# Side-chain swaps in a minibinder against MraZ

The target is the transcriptional regulator MraZ from Eubacteriales.

Target sequence: MFMGTYYNSIDAKNRLIVPSKHRDQLAGKCVLTKGLDTCLYIYSMNEWDKLTEKIAELPESDPKVREYIRDHYANAVECEFDKQGRIVIPQPLIDYAKITKELVTMGAMKKIEIWSREVWETPDNEGSMQTEDYSEALAKYNF

Starting binder: MTNRQRYRKLDQLRAKAFALALRAKQLGDFPAEEYLTYLFARITRDMRKARIRIEREAAEGGEQ

The two are predicted to dock like this:
């Protein structure tokens, strides 16, 4: 389970040092993909396989499901850590997440999120959730 | 709501989202687990934004 927020930067070769607390759970490899927001996701190989199995259960009769399944496989890059615990972020993913130099890695339970520092700190000016919106969304779950 | 009040409220909601996501995982409810995990991450980011605003207010010599 990934937890914690770390501040880091990419180097001139688009490499990111994954924090050791996160890296210890990744076993030398990970999957890097596009996030739902303007960010990237890192999955362990095990979590990626579990996600893939669940996606395979979705109803393929829905065109949005078919598009989601296609993007799941097309946007994923398997990454290996170098000796210093770095992964290379492909330029298309750098562009998608609008990463310039500084970034934030945040543990999000089953995955790690990578954000441009600038995007992370930019005030939301549309579609922002208020605290009441979170309360209402969470209140729908009575497990 | 002040930024400090927002930060504290978000922290409570983050803890709730975390607990609900774990429960959804235990129950095998994949759609709920995915959405609750997404809310956890969104709340965490909003907490950081609130923290930055609190720090800016303190640095500007306003209401300390």
């Amino acid at each position: 389970m990934f937890m914690g927020t770390y501040y880091n930067s990419i180097d001139a070769k688009n490499r990111l040092i994954v924090p050791s607390k996160h890296r210890d759970q990744l076993a030398g490899k990970c999957v890097l993909t596009k996030g739902l927001d303007t960010c990237l996701y890192i999955y362990s190989m095990n979590e990626w396989d579990k996600l893939t199995e669940k996606i395979a259960e979705l109803p393929e009769s829905d065109p949005k499901v078919r598009e989601y399944i296609r993007d799941h496989y097309a946007n994923a890059v398997e990454c290996e850590f170098d000796k210093q615990g770095r992964i290379v972020i492909p330029q298309p993913l750098i562009d998608y997440a609008k990463i310039t130099k500084e970034l934030v890695t945040m543990g999000a339970m089953k995955k790690i999120e990578i954000w441009s520092r600038e995007v992370w700190e930019t005030p939301d000016n549309e579609g922002s959730m208020q605290t009441e919106d979170y309360s209402e969304a969470l209140a729908k779950y009575n497990f | 709501m002040t930024n400090r009040q927002r930060y504290r409220k978000l922290d409570q909601l983050r803890a709730k989202a975390f607990a609900l996501a774990l429960r959804a995982k235990q129950l095998g409810d994949f759609p709920a687990e995915e959405y609750l995990t997404y809310l956890f991450a969104r709340i965490t980011r909003d907490m950081r934004k609130a923290r930055i605003r609190i720090e800016r207010e303190a640095a500007e010599g306003g209401e300390q």

All structures and binding effects described here are computed estimates that experiments would have to confirm.

## 1. Glu33Asp and Ala41Met

Each mutant is built on the best design so far, called the template, which at first is the starting binder. In its helix 2, Glu33 forms a salt bridge with target Lys110, and Ala41 grazes target Met106, Ala108 and Glu113. Next to the template, the double mutant is predicted to bind far worse.

Asp33 has no stable partner, Met41 meets target Leu36, and the binder shifts, drawing its Phe18 and Ala21 off target Met109. The shorter acid may fail to reach the lysine, or the methionine may crowd the interface.

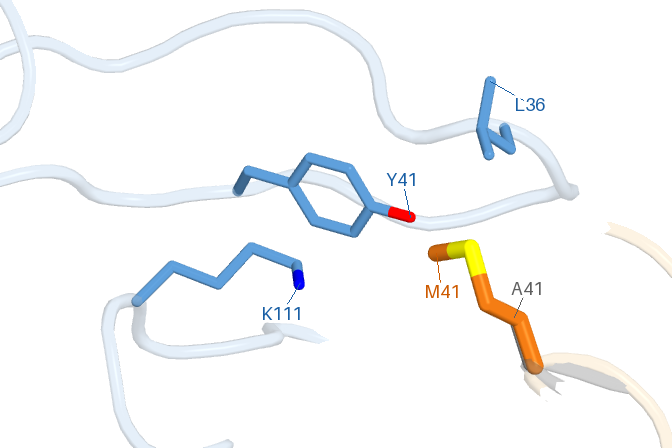
Ala41Met near target Leu36, Tyr41 and Lys111, with the earlier binder overlaid on the new pose (old side chain gray, new one orange, target residues blue). The close-ups each come from a single predicted structure, whose polar contacts are dashed; the discussion ignores those that don't recur across predictions.

## 2. Leu22Phe

Binder Leu22, in helix 1, rests on target Met1 and Met109. Introduced into the binder, Leu22Phe lowers the predicted affinity.

Phe22 keeps only the Met1 contact, while binder Phe18 loses its own contact with Met1. A rigid ring probably fits between these methionines less well than leucine.

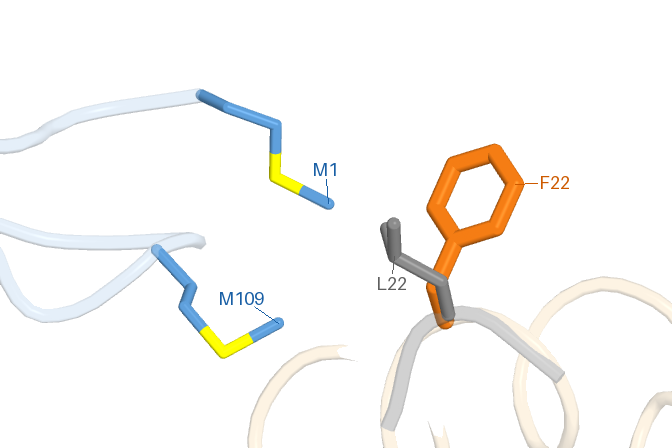
Leu22Phe beside target Met1 and Met109.

## 3. Ala21Met

The methyl group of binder Ala21, in helix 1, lies against target Met109. For Ala21Met, the prediction is severely impaired binding.

The mutant cannot be placed reliably on the target. The likely reason is that this closely packed spot has no room for a long side chain.

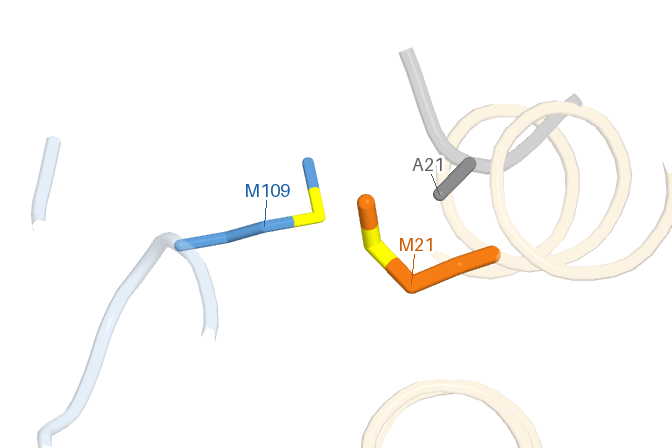
Ala21Met beside target Met109.

## 4. Phe30Ile

Binder Phe30, at the start of helix 2, contacts Leu51 and Lys54 on a target helix. With Phe30Ile, the computed affinity falls.

Ile30 holds neither residue, and binder Leu22, Leu39 and Arg45 also lose contacts. Isoleucine is still hydrophobic but apparently lacks the reach of the ring.

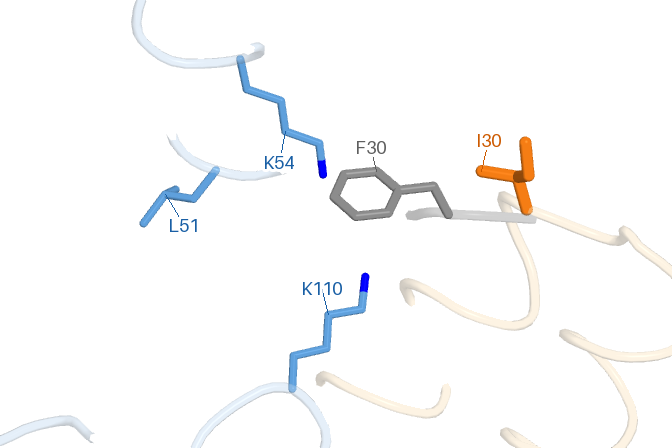
Phe30Ile with target Leu51, Lys54 and Lys110.

## 5. Phe18Met

Binder Phe18, in helix 1, sits against target Met1 and Met109. Carrying Phe18Met, the binder is expected to bind better than the template.

Met18 keeps Met109 and trades Met1 for target Met3, which binder Phe40 now touches too, while binder Arg6 loosens from target Thr131. A flexible side chain plausibly settles among the methionines more easily than a ring. This mutant becomes the template.

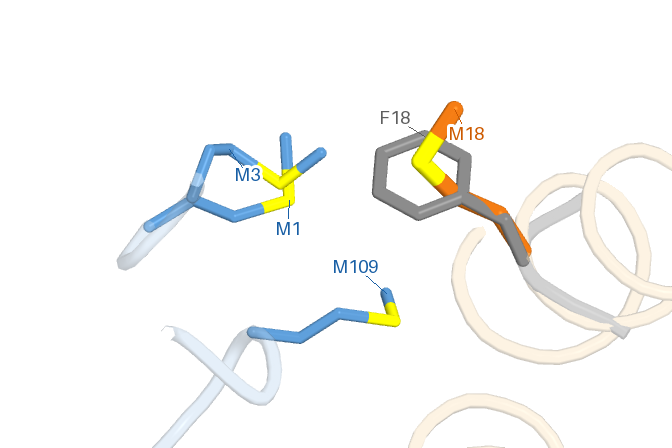
Phe18Met among target Met1, Met3 and Met109.

## 6. Lys16Arg and Met18Phe

In binder helix 1, Lys16 leans on target Leu138, and Met18 on target Met3 and Met109. With both swaps included, the binder is predicted to underperform the template.

Arg16 keeps the Leu138 contact, but Phe18 returns to target Met1, and binder Phe40 loses target Met3 and Ala108. New hydrogen bonds elsewhere do not compensate. Given mutant 5, the restored ring is the likelier cause.

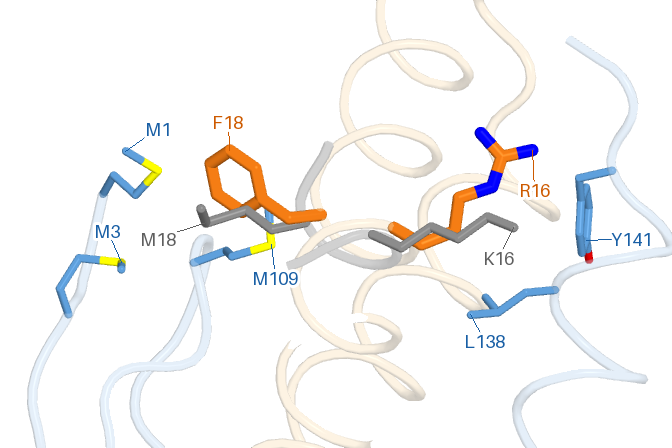
Met18Phe and Lys16Arg with target Met1, Met3, Met109, Leu138 and Tyr141.

## 7. Arg6Asn

Binder Arg6, early in helix 1, only brushes target Thr131. Compared with the template, the Arg6Asn mutant is modelled as binding better.

Asn6 forms a hydrogen bond with Thr131, and binder Arg45 gains a hydrogen bond to the backbone of target Trp120 and a salt bridge with target Asp124. The short amide seems well matched to the nearby threonine. The swap is carried forward.

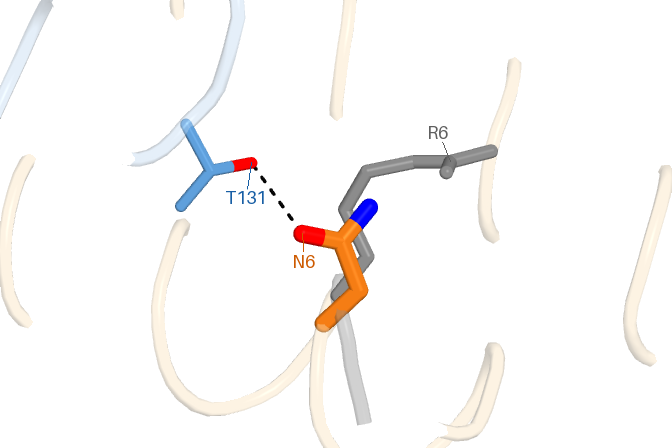
Arg6Asn beside target Thr131.

## 8. Arg45Glu

Binder Arg45, in helix 2, lies on target Trp115 and Trp120, hydrogen-bonds to the target backbone at Val119, Trp120 and Thr122, and pairs with target Asp124. Introducing Arg45Glu severely compromises the predicted affinity.

No dependable binding arrangement emerges. Glutamate cannot donate hydrogen bonds to backbone carbonyls and would probably repel Asp124.

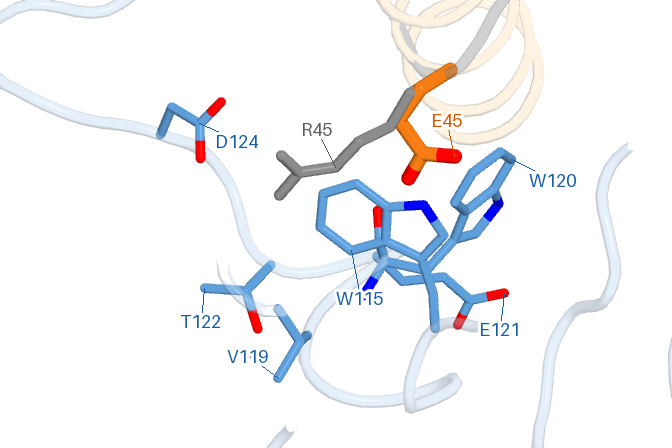
Arg45Glu overlaid on the template's pose, with target Trp115, Val119, Trp120, Glu121, Thr122 and Asp124.

## 9. Leu10Ile

Binder Leu10, in helix 1, touches target Thr131 and Tyr134. The calculation for Leu10Ile gives greatly impaired binding.

Ile10 reaches only Thr131, and binder Arg42 loses its salt bridge with target Asp37. Moving the branch toward the backbone probably withdraws the side chain from the tyrosine ring, so shape matters even at equal size.

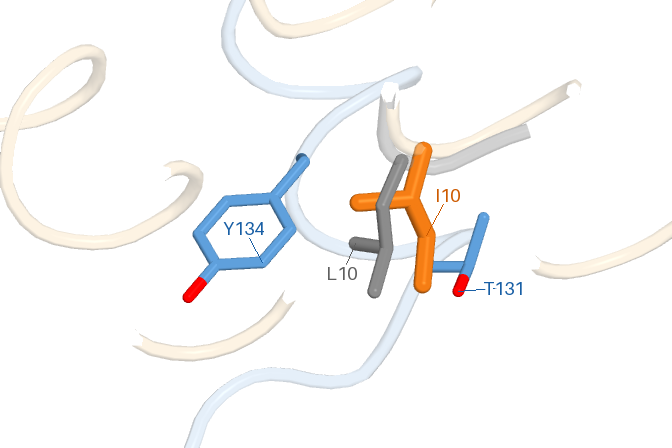
Leu10Ile with target Thr131 and Tyr134.

## 10. Ala24Glu and Glu33Ala

Binder Ala24, in helix 1, contacts target Phe143, while binder Glu33 pairs with target Lys110. With these swaps, the predicted affinity drops sharply.

The mutant finds no well-defined position on the target. One swap puts a charge against a hydrophobic ring and the other removes a salt bridge, and either could be responsible.

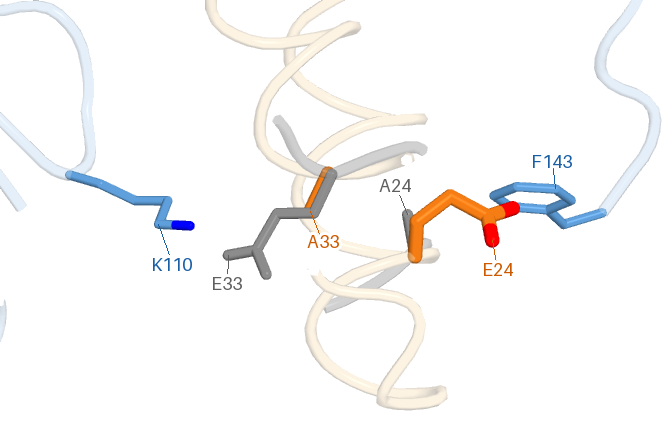
Ala24Glu and Glu33Ala overlaid on the template's pose, with target Lys110 and Phe143.

## 11. Tyr38Arg and Asp46Tyr

In binder helix 2, Tyr38 covers target Leu36 and Asp37, hydrogen-bonding to the latter. Binder Asp46 hydrogen-bonds to target Tyr134 but lies near the like charge of target Asp124. Carrying both swaps, the binder is expected to bind far worse than the template.

The complex is too uncertain to assign contacts. Losing the ring at position 38 or crowding position 46 could each explain the result.

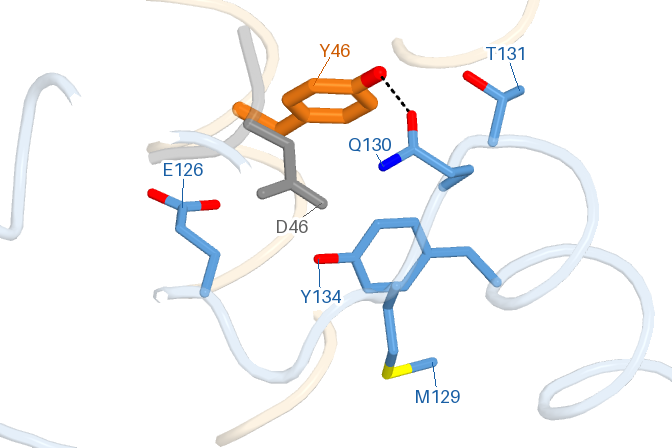
Asp46Tyr with target Glu126, Met129, Gln130, Thr131 and Tyr134.

## 12. Glu33Lys and Asp46Leu

These swaps replace two acids in binder helix 2, the partners of target Lys110 and Tyr134 respectively. As long as both are included, the binder is predicted to fall far behind the template.

No credible placement is found. Lys33 would face another positive charge and Leu46 has no side-chain group for a hydrogen bond, though their effects cannot be separated.

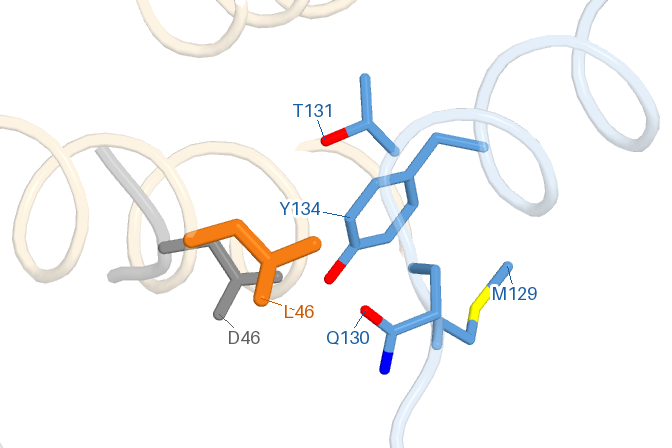
Asp46Leu overlaid on the template's pose, with target Met129, Gln130, Thr131 and Tyr134.

## 13. Leu36Lys

The binder's Leu36, in helix 2, lies against target Tyr141. Next to the template, the Leu36Lys mutant shows far weaker predicted binding.

Its position on the target is unresolved. Lysine probably brings a charge into a hydrophobic contact where it would be costly to shed water.

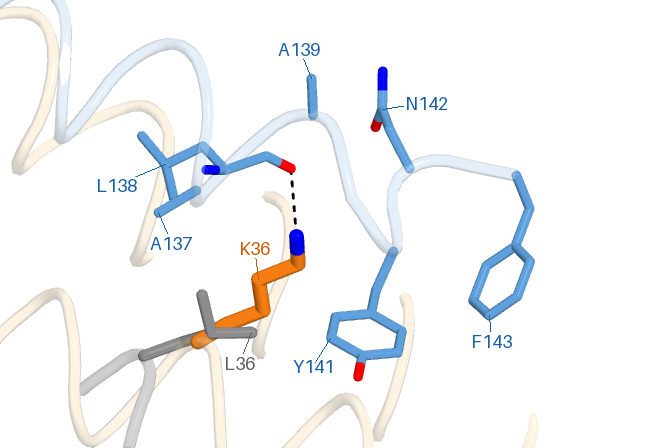
Leu36Lys with target Ala137, Leu138, Ala139, Tyr141, Asn142 and Phe143.

## 14. Asn6Arg and Ile43Met

Binder Asn6 hydrogen-bonds to target Thr131, and binder Ile43, in helix 2, touches target Tyr134. Introduced together, the swaps give a much lower computed affinity.

Arg6 merely skims target Met129 and Thr131, while Met43 stays on Tyr134. Some packing is gained elsewhere, but binder Leu39, Arg42 and Arg45 lose interactions. Undoing mutant 7 probably explains part of the drop, and Met43 may add to it.

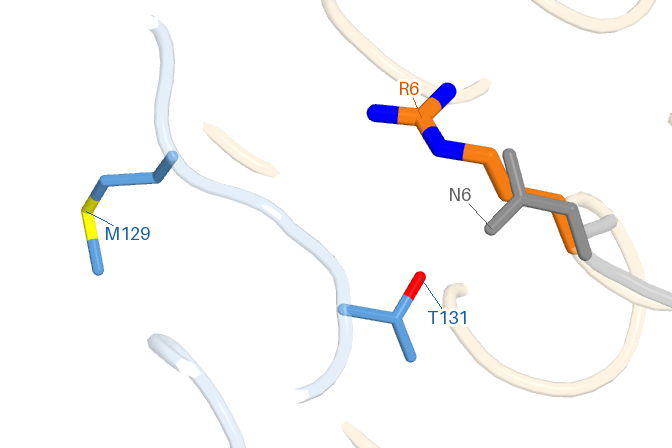
Asn6Arg with target Met129 and Thr131.

## 15. Arg45Phe

Binder Arg45 combines packing against target Trp115 and Trp120 with backbone hydrogen bonds and a salt bridge to target Asp124. For Arg45Phe, the prediction is impaired binding.

Phe45 retains both tryptophans but none of the polar bonds, and binder Tyr38 leaves target Leu36. Preserved packing and the absence of a negative charge may explain why this costs less than glutamate.

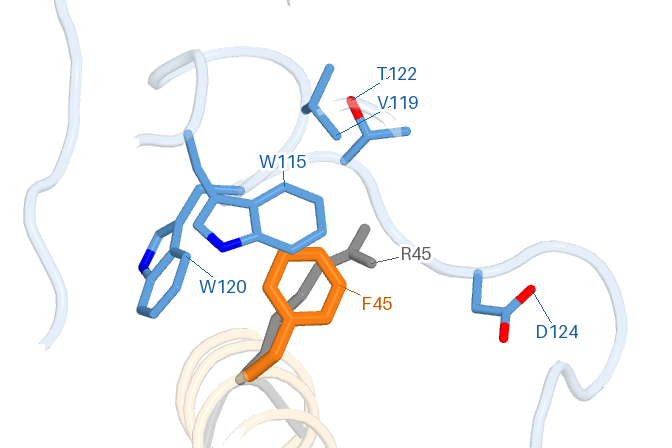
Arg45Phe with target Trp115, Val119, Trp120, Thr122 and Asp124.

## 16. Asp29Val

Binder Asp29, in the loop between the helices, makes only glancing contact with target Phe143. With Asp29Val, the predicted affinity stays about where it was.

Val29 has no lasting target contact, which suggests that the position contributes little. The template keeps Asp29.

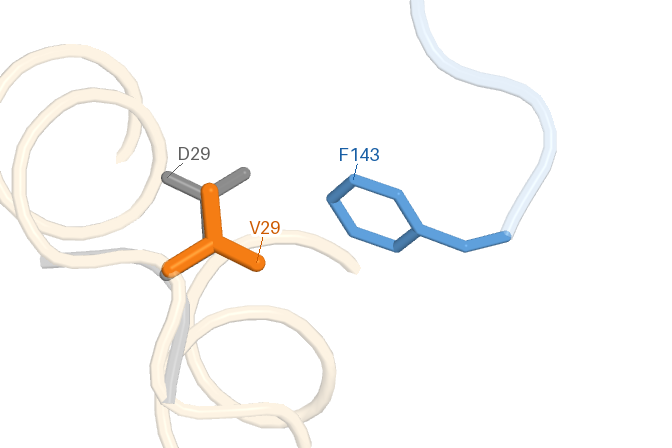
Asp29Val near target Phe143.

## 17. Phe40Ala

Binder Phe40, in helix 2, nestles against target Met3, Ala108 and Met109. Carrying Phe40Ala, the binder is modelled as binding far worse than the template.

Ala40 reaches none of them. The binder shifts, its Asn6 losing target Thr131 and its Ala21 and Leu22 losing Met109. The ring appears to act as an anchor that positions both helices.

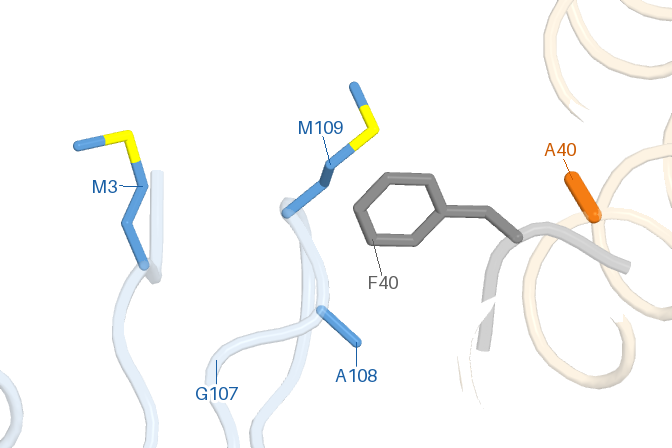
Phe40Ala with target Met3, Gly107, Ala108 and Met109.

## 18. Thr37Ile and Asp46Ser

In binder helix 2, Thr37 touches target Met109, and Asp46 hydrogen-bonds to target Tyr134 close to target Asp124. With both swaps included, the binder is predicted to outbind the template.

Ile37 contacts target Lys110 as well as Met109, and Ser46 keeps the hydrogen bond without the charge. Binder Thr44 gains target Trp120, though binder Arg45 loses its salt bridge. Added hydrophobic packing, relieved repulsion or both may account for the gain. Both swaps enter the template.

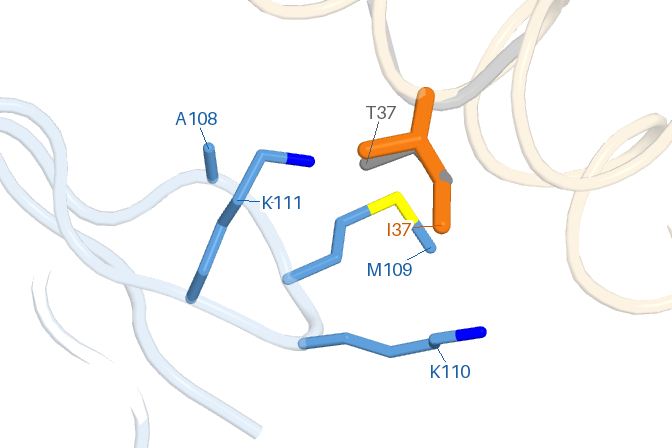
Thr37Ile with target Ala108, Met109, Lys110 and Lys111.

## 19. Asn6Tyr and Asp11Ala

In binder helix 1, Asn6 hydrogen-bonds to target Thr131, while Asp11 has no regular target partner. Relative to the template, this mutant is predicted to bind worse.

Tyr6 rests on Thr131 without the hydrogen bond, and Ala11 remains unengaged. The lost bond is the likelier cause, although neither swap is tested alone.

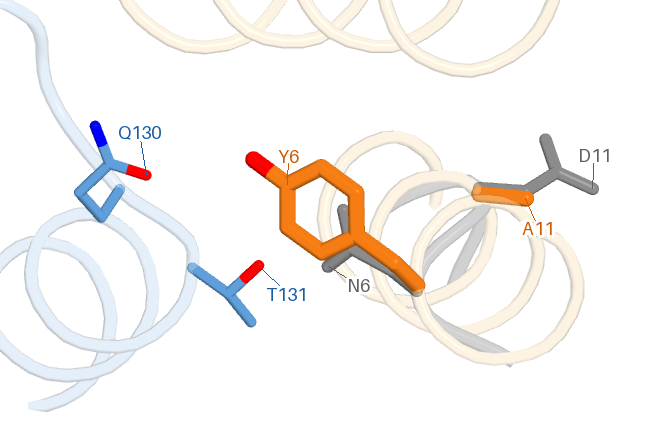
Asn6Tyr and Asp11Ala with target Gln130 and Thr131.

## The resulting design and what MraZ favors

The best design is mutant 18, which carries Arg6Asn, Phe18Met, Thr37Ile and Asp46Ser. It is predicted to bind far better than the starting binder, through a confidently modelled interface.

Final binder: MTNRQNYRKLDQLRAKAMALALRAKQLGDFPAEEYLIYLFARITRSMRKARIRIEREAAEGGEQ

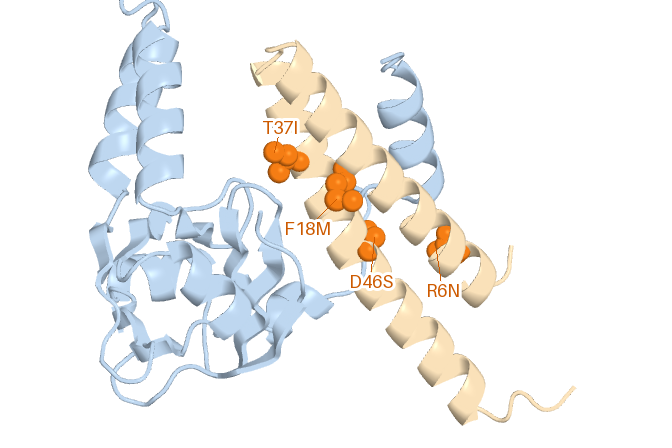
The final complex, with the target in pale blue, the binder in pale orange and side chains that differ from the start as orange spheres.

The predictions favor a closely fitted hydrophobic cluster around target Met3 and Met109, formed by the binder's flexible Met18, small Ala21, aliphatic Leu22 and aromatic Phe40. Elsewhere they favor binder Leu10 against target Tyr134, binder Leu36 against target Tyr141, and the ring of binder Phe30 near target Lys54.

Among the binder's polar residues, they favor Asn6 for its hydrogen bond to target Thr131, and Arg45, which both covers the target's tryptophans and bonds to its backbone. Hydrophobic Ile37 and small, neutral Ser46 are favored as a pair. Binder Ala24, Glu33, Tyr38, Ala41 and Ile43 also seem worth keeping, though that evidence comes only from double mutants.

The predictions argue against bulk at binder position 21, rings at 18 and 22, smaller side chains at 30 and 40, isoleucine at 10, a positive charge at 36 and a negative charge at 45.